The target was a DUF3024 domain-containing protein from Cupriavidus.

Target sequence: MRLTAQEQYALSKLFRDDDATSVAIRAQIDGLRAKHRIETKVGFLTRIQLSVPLAGMHRRKWDWTFEHVRLEDGGSFACWLEDENAIELDAVTHGGEWPTHFDAAEFRERDAAEILERDPRDPRDR

Starting minibinder sequence: MSSEEIVELLYKEFEELKKNGGSEERWKFLLFILELIQETDDPEVRRKMFRILHEVAEYFAEKENQ

Predicted complex (target, then binder):
Amino acid sequence: MRLTAQEQYALSKLFRDDDATSVAIRAQIDGLRAKHRIETKVGFLTRIQLSVPLAGMHRRKWDWTFEHVRLEDGGSFACWLEDENAIELDAVTHGGEWPTHFDAAEFRERDAAEILERDPRDPRDR
Amino acid sequence: MSSEEIVELLYKEFEELKKNGGSEERWKFLLFILELIQETDDPEVRRKMFRILHEVAEYFAEKENQ
Repeated sequence: MRLTAQEQYALSKLFRDDDATSVAIRAQIDGLRAKHRIETKVGFLTRIQLSVPLAGMHRRKWDWTFEHVRLEDGGSFACWLEDENAIELDAVTHGGEWPTHFDAAEFRERDAAEILERDPRDPRDR
Repeated sequence: MSSEEIVELLYKEFEELKKNGGSEERWKFLLFILELIQETDDPEVRRKMFRILHEVAEYFAEKENQ
């Protein structure tokens, strides 16, 4: 199965940093395929097969807590790397139902609102 | 703690929240499940916990629609 636009978006946010694993996953997002998908009223759980195996990984888990214009309490993405060849991706609301229409502009990093420091330079690695 | 004990604990807490939980307590319980998942090394246990997470979140979403 091809990844959905929101699965690709979730991966791009989870793997947004400059570490080698994040860079390698972002480079292959367009070619990744879902091995299994469970959709719920509050999100989804997707097993993703990596096209290019990752070697020498130390970090196995990523998460991103977000605000959303349609979700009063926001939600979160989380994932685990399995056996260096697979991603277990989860998305869940913290209240309300998962929006029926995906629009990346409706998401905001919750920590981004907390990152609103006076530094004009973008926080490097967040 | 065994995987069955973890699942049993989560369902016990969920049942208490159905009876007595407010929105803040519900939100904190979802985050607690996510934190437990981060500490779980067994993929099968983690998958069960994600399913519980979604079951809980679906229940709370239905309550908001009432």

All structures and outcomes described here were predicted by computation, and none was measured in an assay.

## Mutant 1: R47→V

Binder R47, on helix 3, formed a salt bridge with target E88 but lay near the like charge of the target's own R47. Valine was predicted to impair binding, so the starting design remained the baseline. The mutant could not be placed reliably on the target, perhaps because a short side chain gave up the salt bridge and offered little in return.

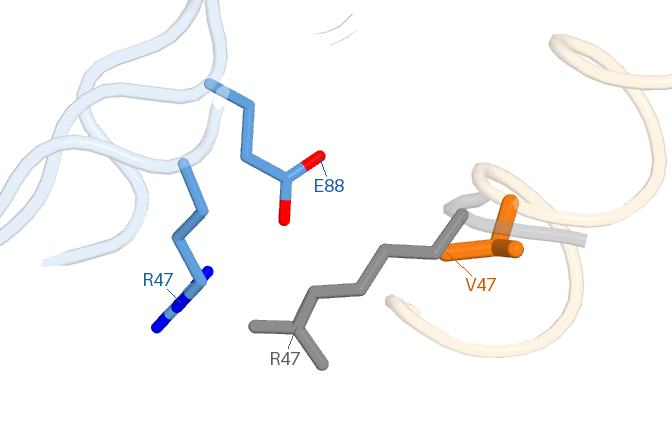
Binder R47→V, with the old side chain in gray, the new one in orange, and target R47 and E88 in blue. Dashes in these pictures mark polar contacts in a single prediction; the text follows the consensus of the predictions, so the two can differ.

## Mutant 2: E39→I/P43→R/A61→G/E62→I

On binder helix 2, E39 grazed target K61. On helix 3, P43 rested against target E82, A61 met target G96, and E62 paired with target K41. Together, the four changes were predicted to impair binding severely. No dependable complex emerged, and the loss could not be assigned to any one change.

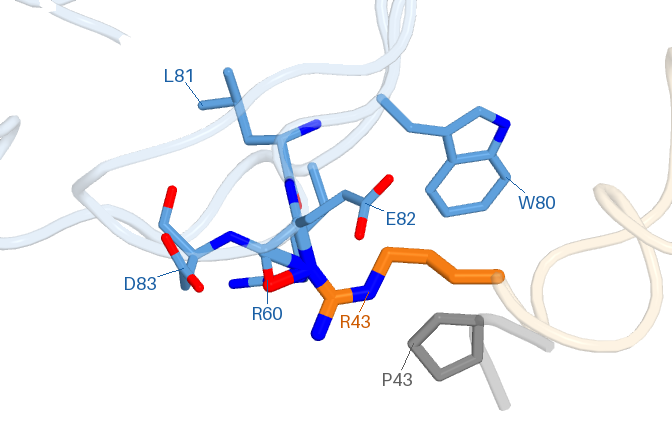
Binder P43→R with target R60, W80 and E82.

## Mutant 3: R47→I

Isoleucine replaced binder R47, the partner of target E88. This change was predicted to impair binding, and the binder's placement was uncertain. Like valine, isoleucine is β-branched and uncharged, and it probably reached too little of the target to compensate for the salt bridge.

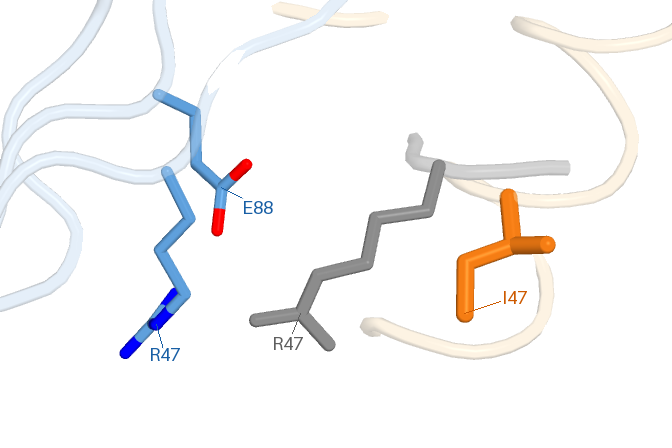
Binder R47→I beside target R47 and E88.

## Mutant 4: A57→R

Binder A57, on helix 3, lay against target V42. Arginine there was predicted to impair binding greatly. The modelling settled on no clear arrangement, but a long, charged side chain plausibly could not fit where a methyl group had met a nonpolar surface.

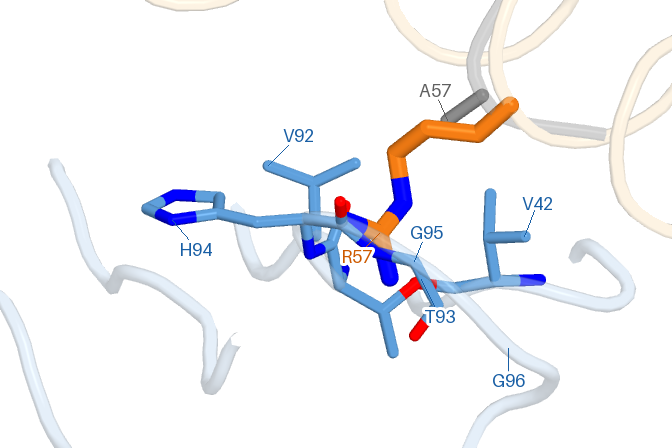
Binder A57→R, laid onto the earlier design's pose, with target V42, V92 and H94.

## Mutant 5: A61→H

One turn further along the binder helix, A61 sat against target G96. A large impairment of binding was predicted for histidine, with no trustworthy pose. Contact with glycine implies a close approach to the target backbone, which may have suited a polar ring poorly.

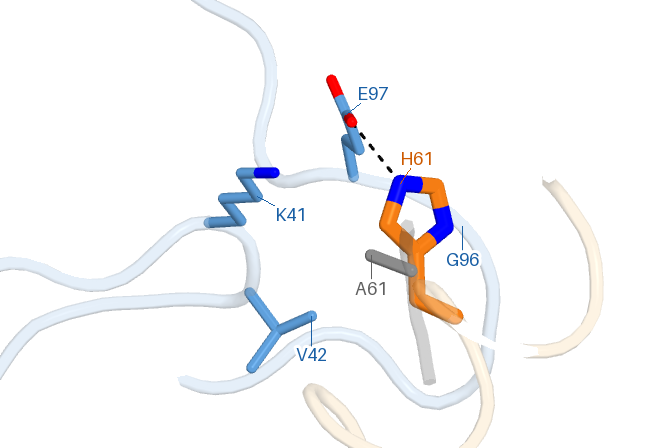
Binder A61→H near target V42, G96 and E97.

## Mutant 6: L30→V

On binder helix 2, L30 contacted target H94. Valine was predicted to improve binding, and this mutant became the baseline. V30 only brushed target T93, so new contacts did not explain the gain. The shorter side chain may have let the helix settle more easily beside the target loop.

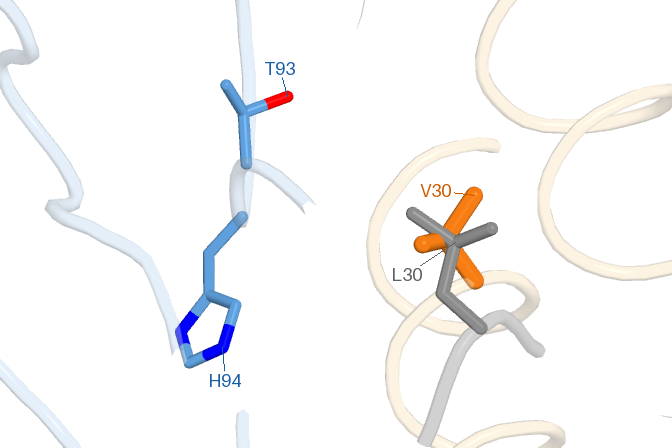
Binder L30→V with target T93 and H94.

## Mutant 7: A61→K

Lysine replaced binder A61, the neighbour of target G96, and was predicted to impair binding sharply. No reliable complex was obtained. Taken with histidine, the result suggested that this site tolerated large polar side chains badly, perhaps because they would have to shed water to fit.

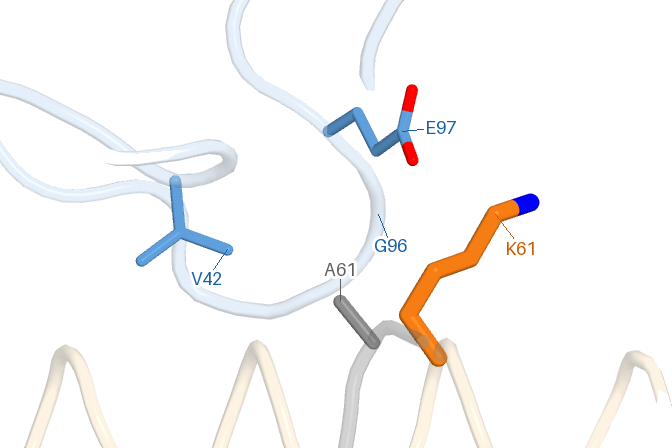
Binder A61→K near target V42, G96 and E97.

## Mutant 8: R47→W

In the baseline, binder R47 still paired with target E88 and lay close to target R47. Tryptophan was predicted to improve binding and was carried forward. Its ring spread over target I38, L45, T46 and R47, while salt bridges appeared from binder E44 to target R47 and from binder R46 to target E88. Valine and isoleucine had also removed the charge repulsion, so the broad aromatic surface probably made the difference.

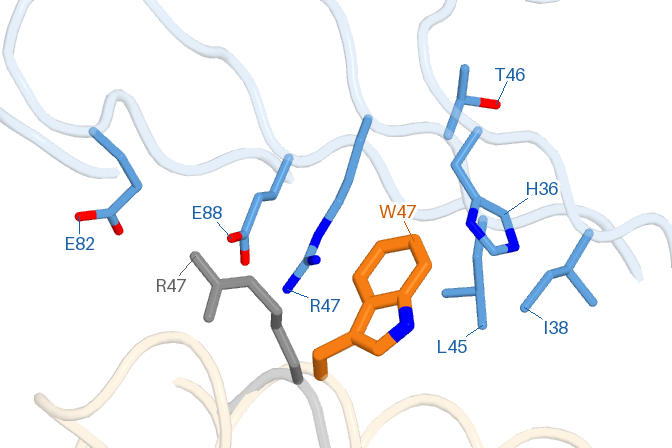
Binder R47→W with target I38, L45, T46, R47 and E88.

## Mutant 9: I37→L

Binder I37, on helix 2, leaned on target W80. Although leucine is an isomer of isoleucine, it was predicted to impair binding severely. L37 scarcely reached that tryptophan, and binder L31 and L34 lost their contacts with target H94 and V92, respectively. The different branching appeared to disturb packing along the helix.

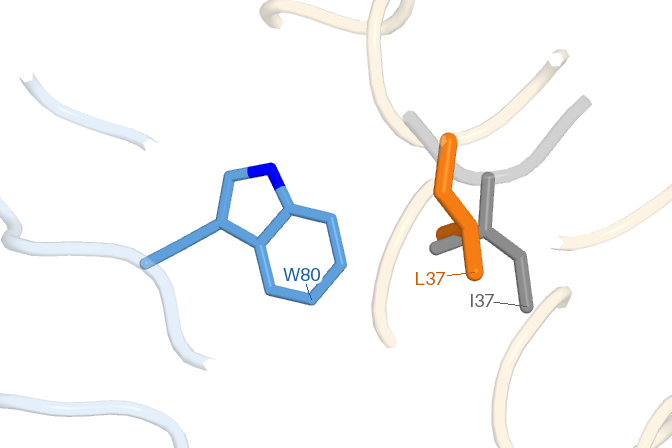
Binder I37→L beside target W80.

## Mutant 10: R46→D

From helix 3, binder R46 lay against target W80 and formed salt bridges with target E82 and E88. Predicted binding was greatly impaired by aspartate, and the complex was left poorly defined. A short acidic side chain would be expected to lose both bridges and much of the contact with the ring.

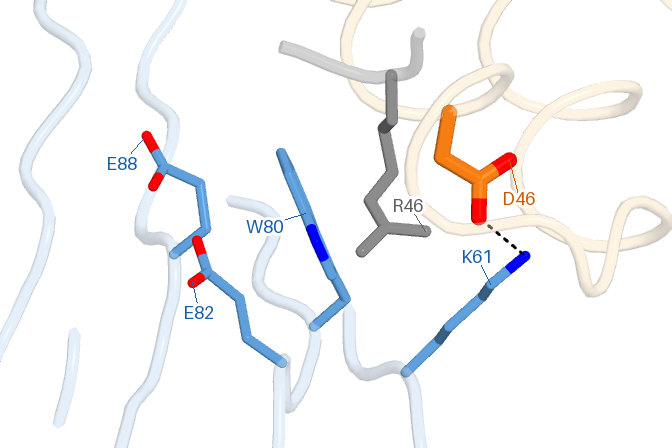
Binder R46→D with target K61, W80, E82 and E88.

## Mutant 11: E44→D

Binder E44, early in helix 3, formed a salt bridge with target R47. Shortening it to aspartate was predicted to impair binding. D44 made only marginal contact with the arginine, suggesting that this pairing depended on reach as well as charge.

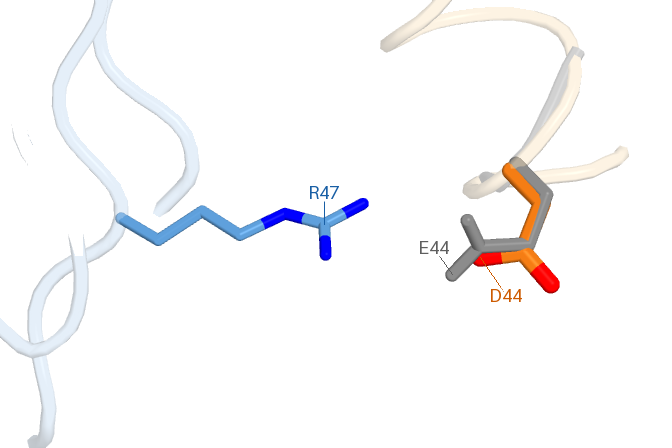
Binder E44→D beside target R47.

## Mutant 12: W27→K

On helix 2, binder W27 rested on target H94. The change to lysine was predicted to improve binding and entered the baseline. K27 lay against target D73 and formed a salt bridge with it, which probably served this acidic loop better than the aromatic contact had.

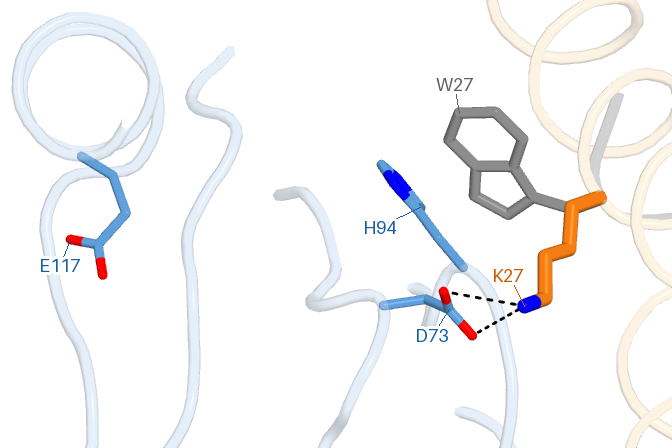
Binder W27→K with target D73 and H94.

## Mutant 13: Q38→D

Binder Q38, near the end of helix 2, made a backbone hydrogen bond to target K61. Aspartate left predicted binding essentially unchanged and was not retained. D38 formed a salt bridge with the same lysine, apparently exchanging one polar interaction for another of similar value.

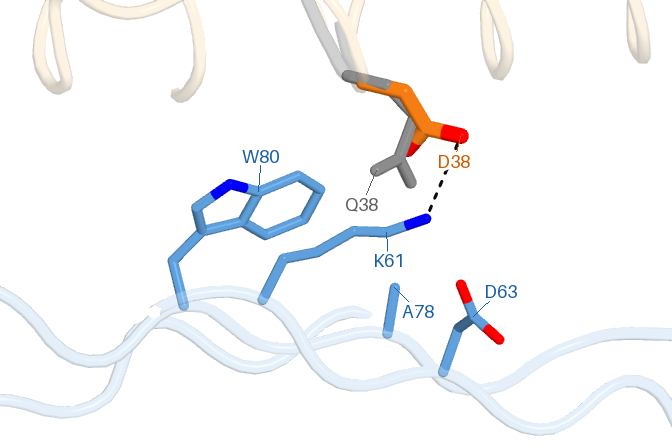
Binder Q38→D near target K61, D63 and W80.

## Mutant 14: E44→D

This change recurred in a baseline where binder E44 no longer had a stable target contact. Predicted binding stayed about the same, and glutamate was kept. D44 also lacked a partner, so side-chain length seemed to matter only when there was a salt bridge to lose.

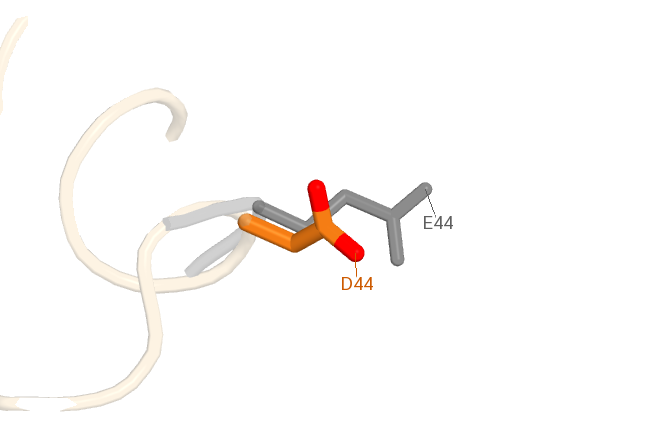
Binder E44→D, with no target residue close enough to be drawn.

## Mutant 15: L31→A/R46→E/A61→I/E62→S

Binder L31, on helix 2, touched target H94. On helix 3, R46 engaged target W80, E82 and E88 near the like charge of target R60, while A61 met target G96 and E62 paired with target K41. The combination was predicted to improve binding and became the baseline.

The binder shifted on the target. Its A31 and S62 had no lasting contacts, but I61 fitted against target V42, G96 and E97. Binder E46 touched target K61 and hydrogen-bonded to target W80, though near the like charge of target D63. Binder R26 gained a salt bridge to target D73 and a hydrogen bond to the target H94 backbone, and binder K27 paired with target E72. Binder L34, P43 and W47 lost their packing against target V92, E82 and I38, respectively.

Nonpolar isoleucine may have suited a site that disfavored histidine and lysine, and glutamate may have reached partners that aspartate could not. No change was tested alone, however, so none could be credited individually.

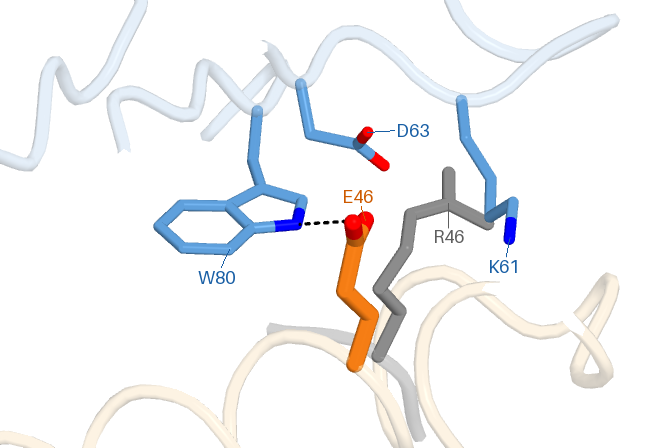
Binder R46→E, with the old binder laid onto the new pose, near target K61, D63 and W80.

## Mutant 16: F32→Y

Binder F32, on helix 2, had no consistent contact with the target. Tyrosine made little difference to predicted binding, and the baseline stood. Y32 was equally unengaged, so the added hydroxyl presumably found no useful partner.

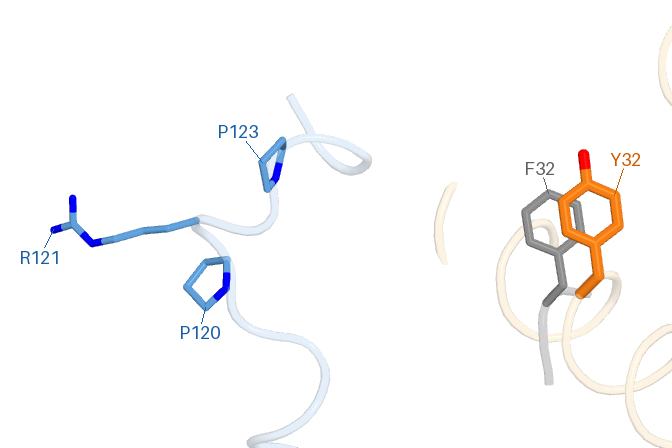
Binder F32→Y with target P120, R121 and P123.

## Mutant 17: E13→P/P43→Y/F50→H/L53→F

Binder E13, on helix 1, had no regular target partner. On helix 3, P43 made a backbone hydrogen bond to target W80, F50 covered target S76, F77, A78, W80 and V92, and L53 touched target V92. These changes were predicted to impair binding heavily.

In a shifted pose, binder Y43 and H50 hydrogen-bonded to target E88 and D90, respectively, while F53 stayed on target V92 and P13 remained unengaged. Despite gains at binder E46 and W47, the salt bridges from binder R26 and K27 to target D73 and E72 disappeared. Losing the phenylalanine packing or placing proline in a helix could have contributed, but the effects were inseparable.

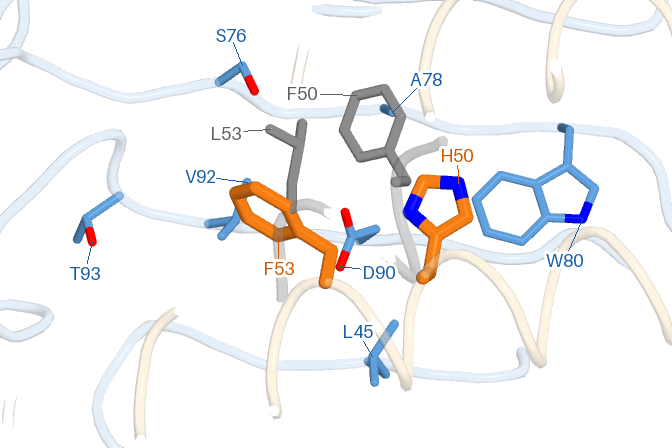
Binder F50→H/L53→F with target L45, W80, D90 and V92.

## Mutant 18: A31→V

Binder A31, on helix 2, made no persistent target contact. For valine, the prediction was a large impairment of binding. V31 made no such contact either, but binder I37 and Q38 lost their backbone hydrogen bonds to target K61, which gained a salt bridge with binder E46. The effect was probably indirect, as β-branched valine favors helices less than alanine does.

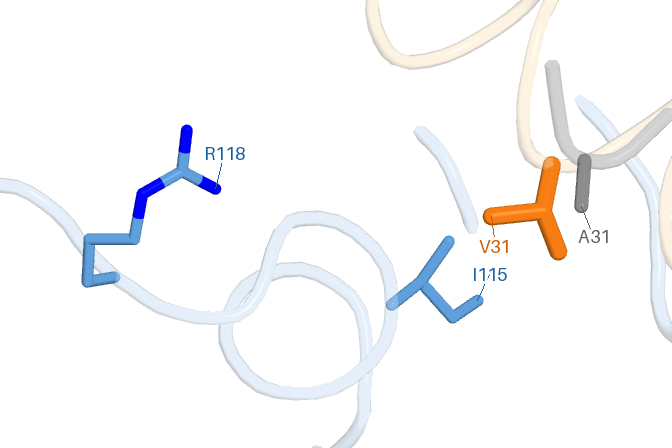
Binder A31→V with target I115 and R118.

## Mutant 19: E16→D

On helix 1, binder E16 had no stable partner on the target. Aspartate was predicted to leave binding much as it was and was not adopted. D16 likewise formed no lasting contact, consistent with a position outside the interface.

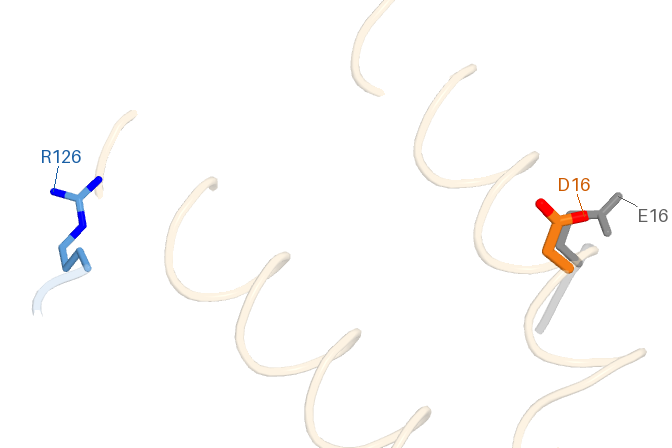
Binder E16→D with target R126.

## The final design and the target's preferences

Mutant 15 was the best design overall. It carried W27→K/L30→V/L31→A/R46→E/R47→W/A61→I/E62→S and was predicted to bind far better than the starting design, through a confidently modelled interface.

Final sequence: MSSEEIVELLYKEFEELKKNGGSEERKKFVAFILELIQETDDPEVEWKMFRILHEVAEYFISKENQ

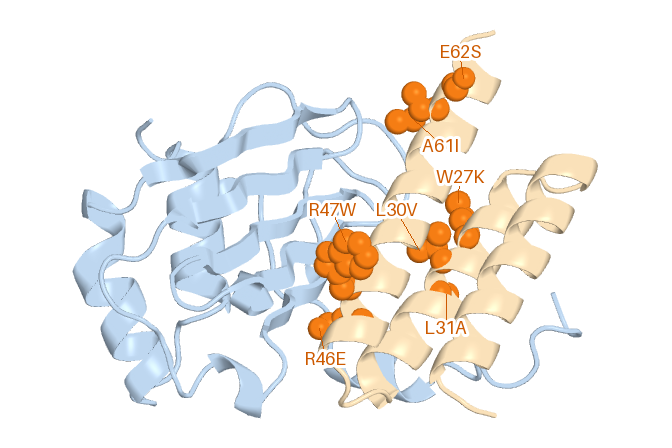
The final complex, with the target in pale blue, the binder in pale orange, and side chains that differ from the start as orange spheres.

The predictions favored a largely nonpolar face on binder helix 3. Aromatic W47 and F50 met target W80, L53 met target V92, and small A57 and aliphatic I61 met target V42. Hydrogen bonds ran from binder E46, W47 and H54 to target W80, E88 and D90, respectively. On helix 2, the favored pattern was basic R26 and K27 opposite target D73 and E72, compact V30 and A31, and backbone hydrogen bonds from I37 and Q38 to target K61.

The predictions argued against giving the binder arginine at 57, large polar residues at 61, β-branched aliphatic residues at 47 or aspartate at 46. Even the conservative changes I37→L and A31→V were strongly disfavored, apparently because they disturbed contacts elsewhere along helix 2.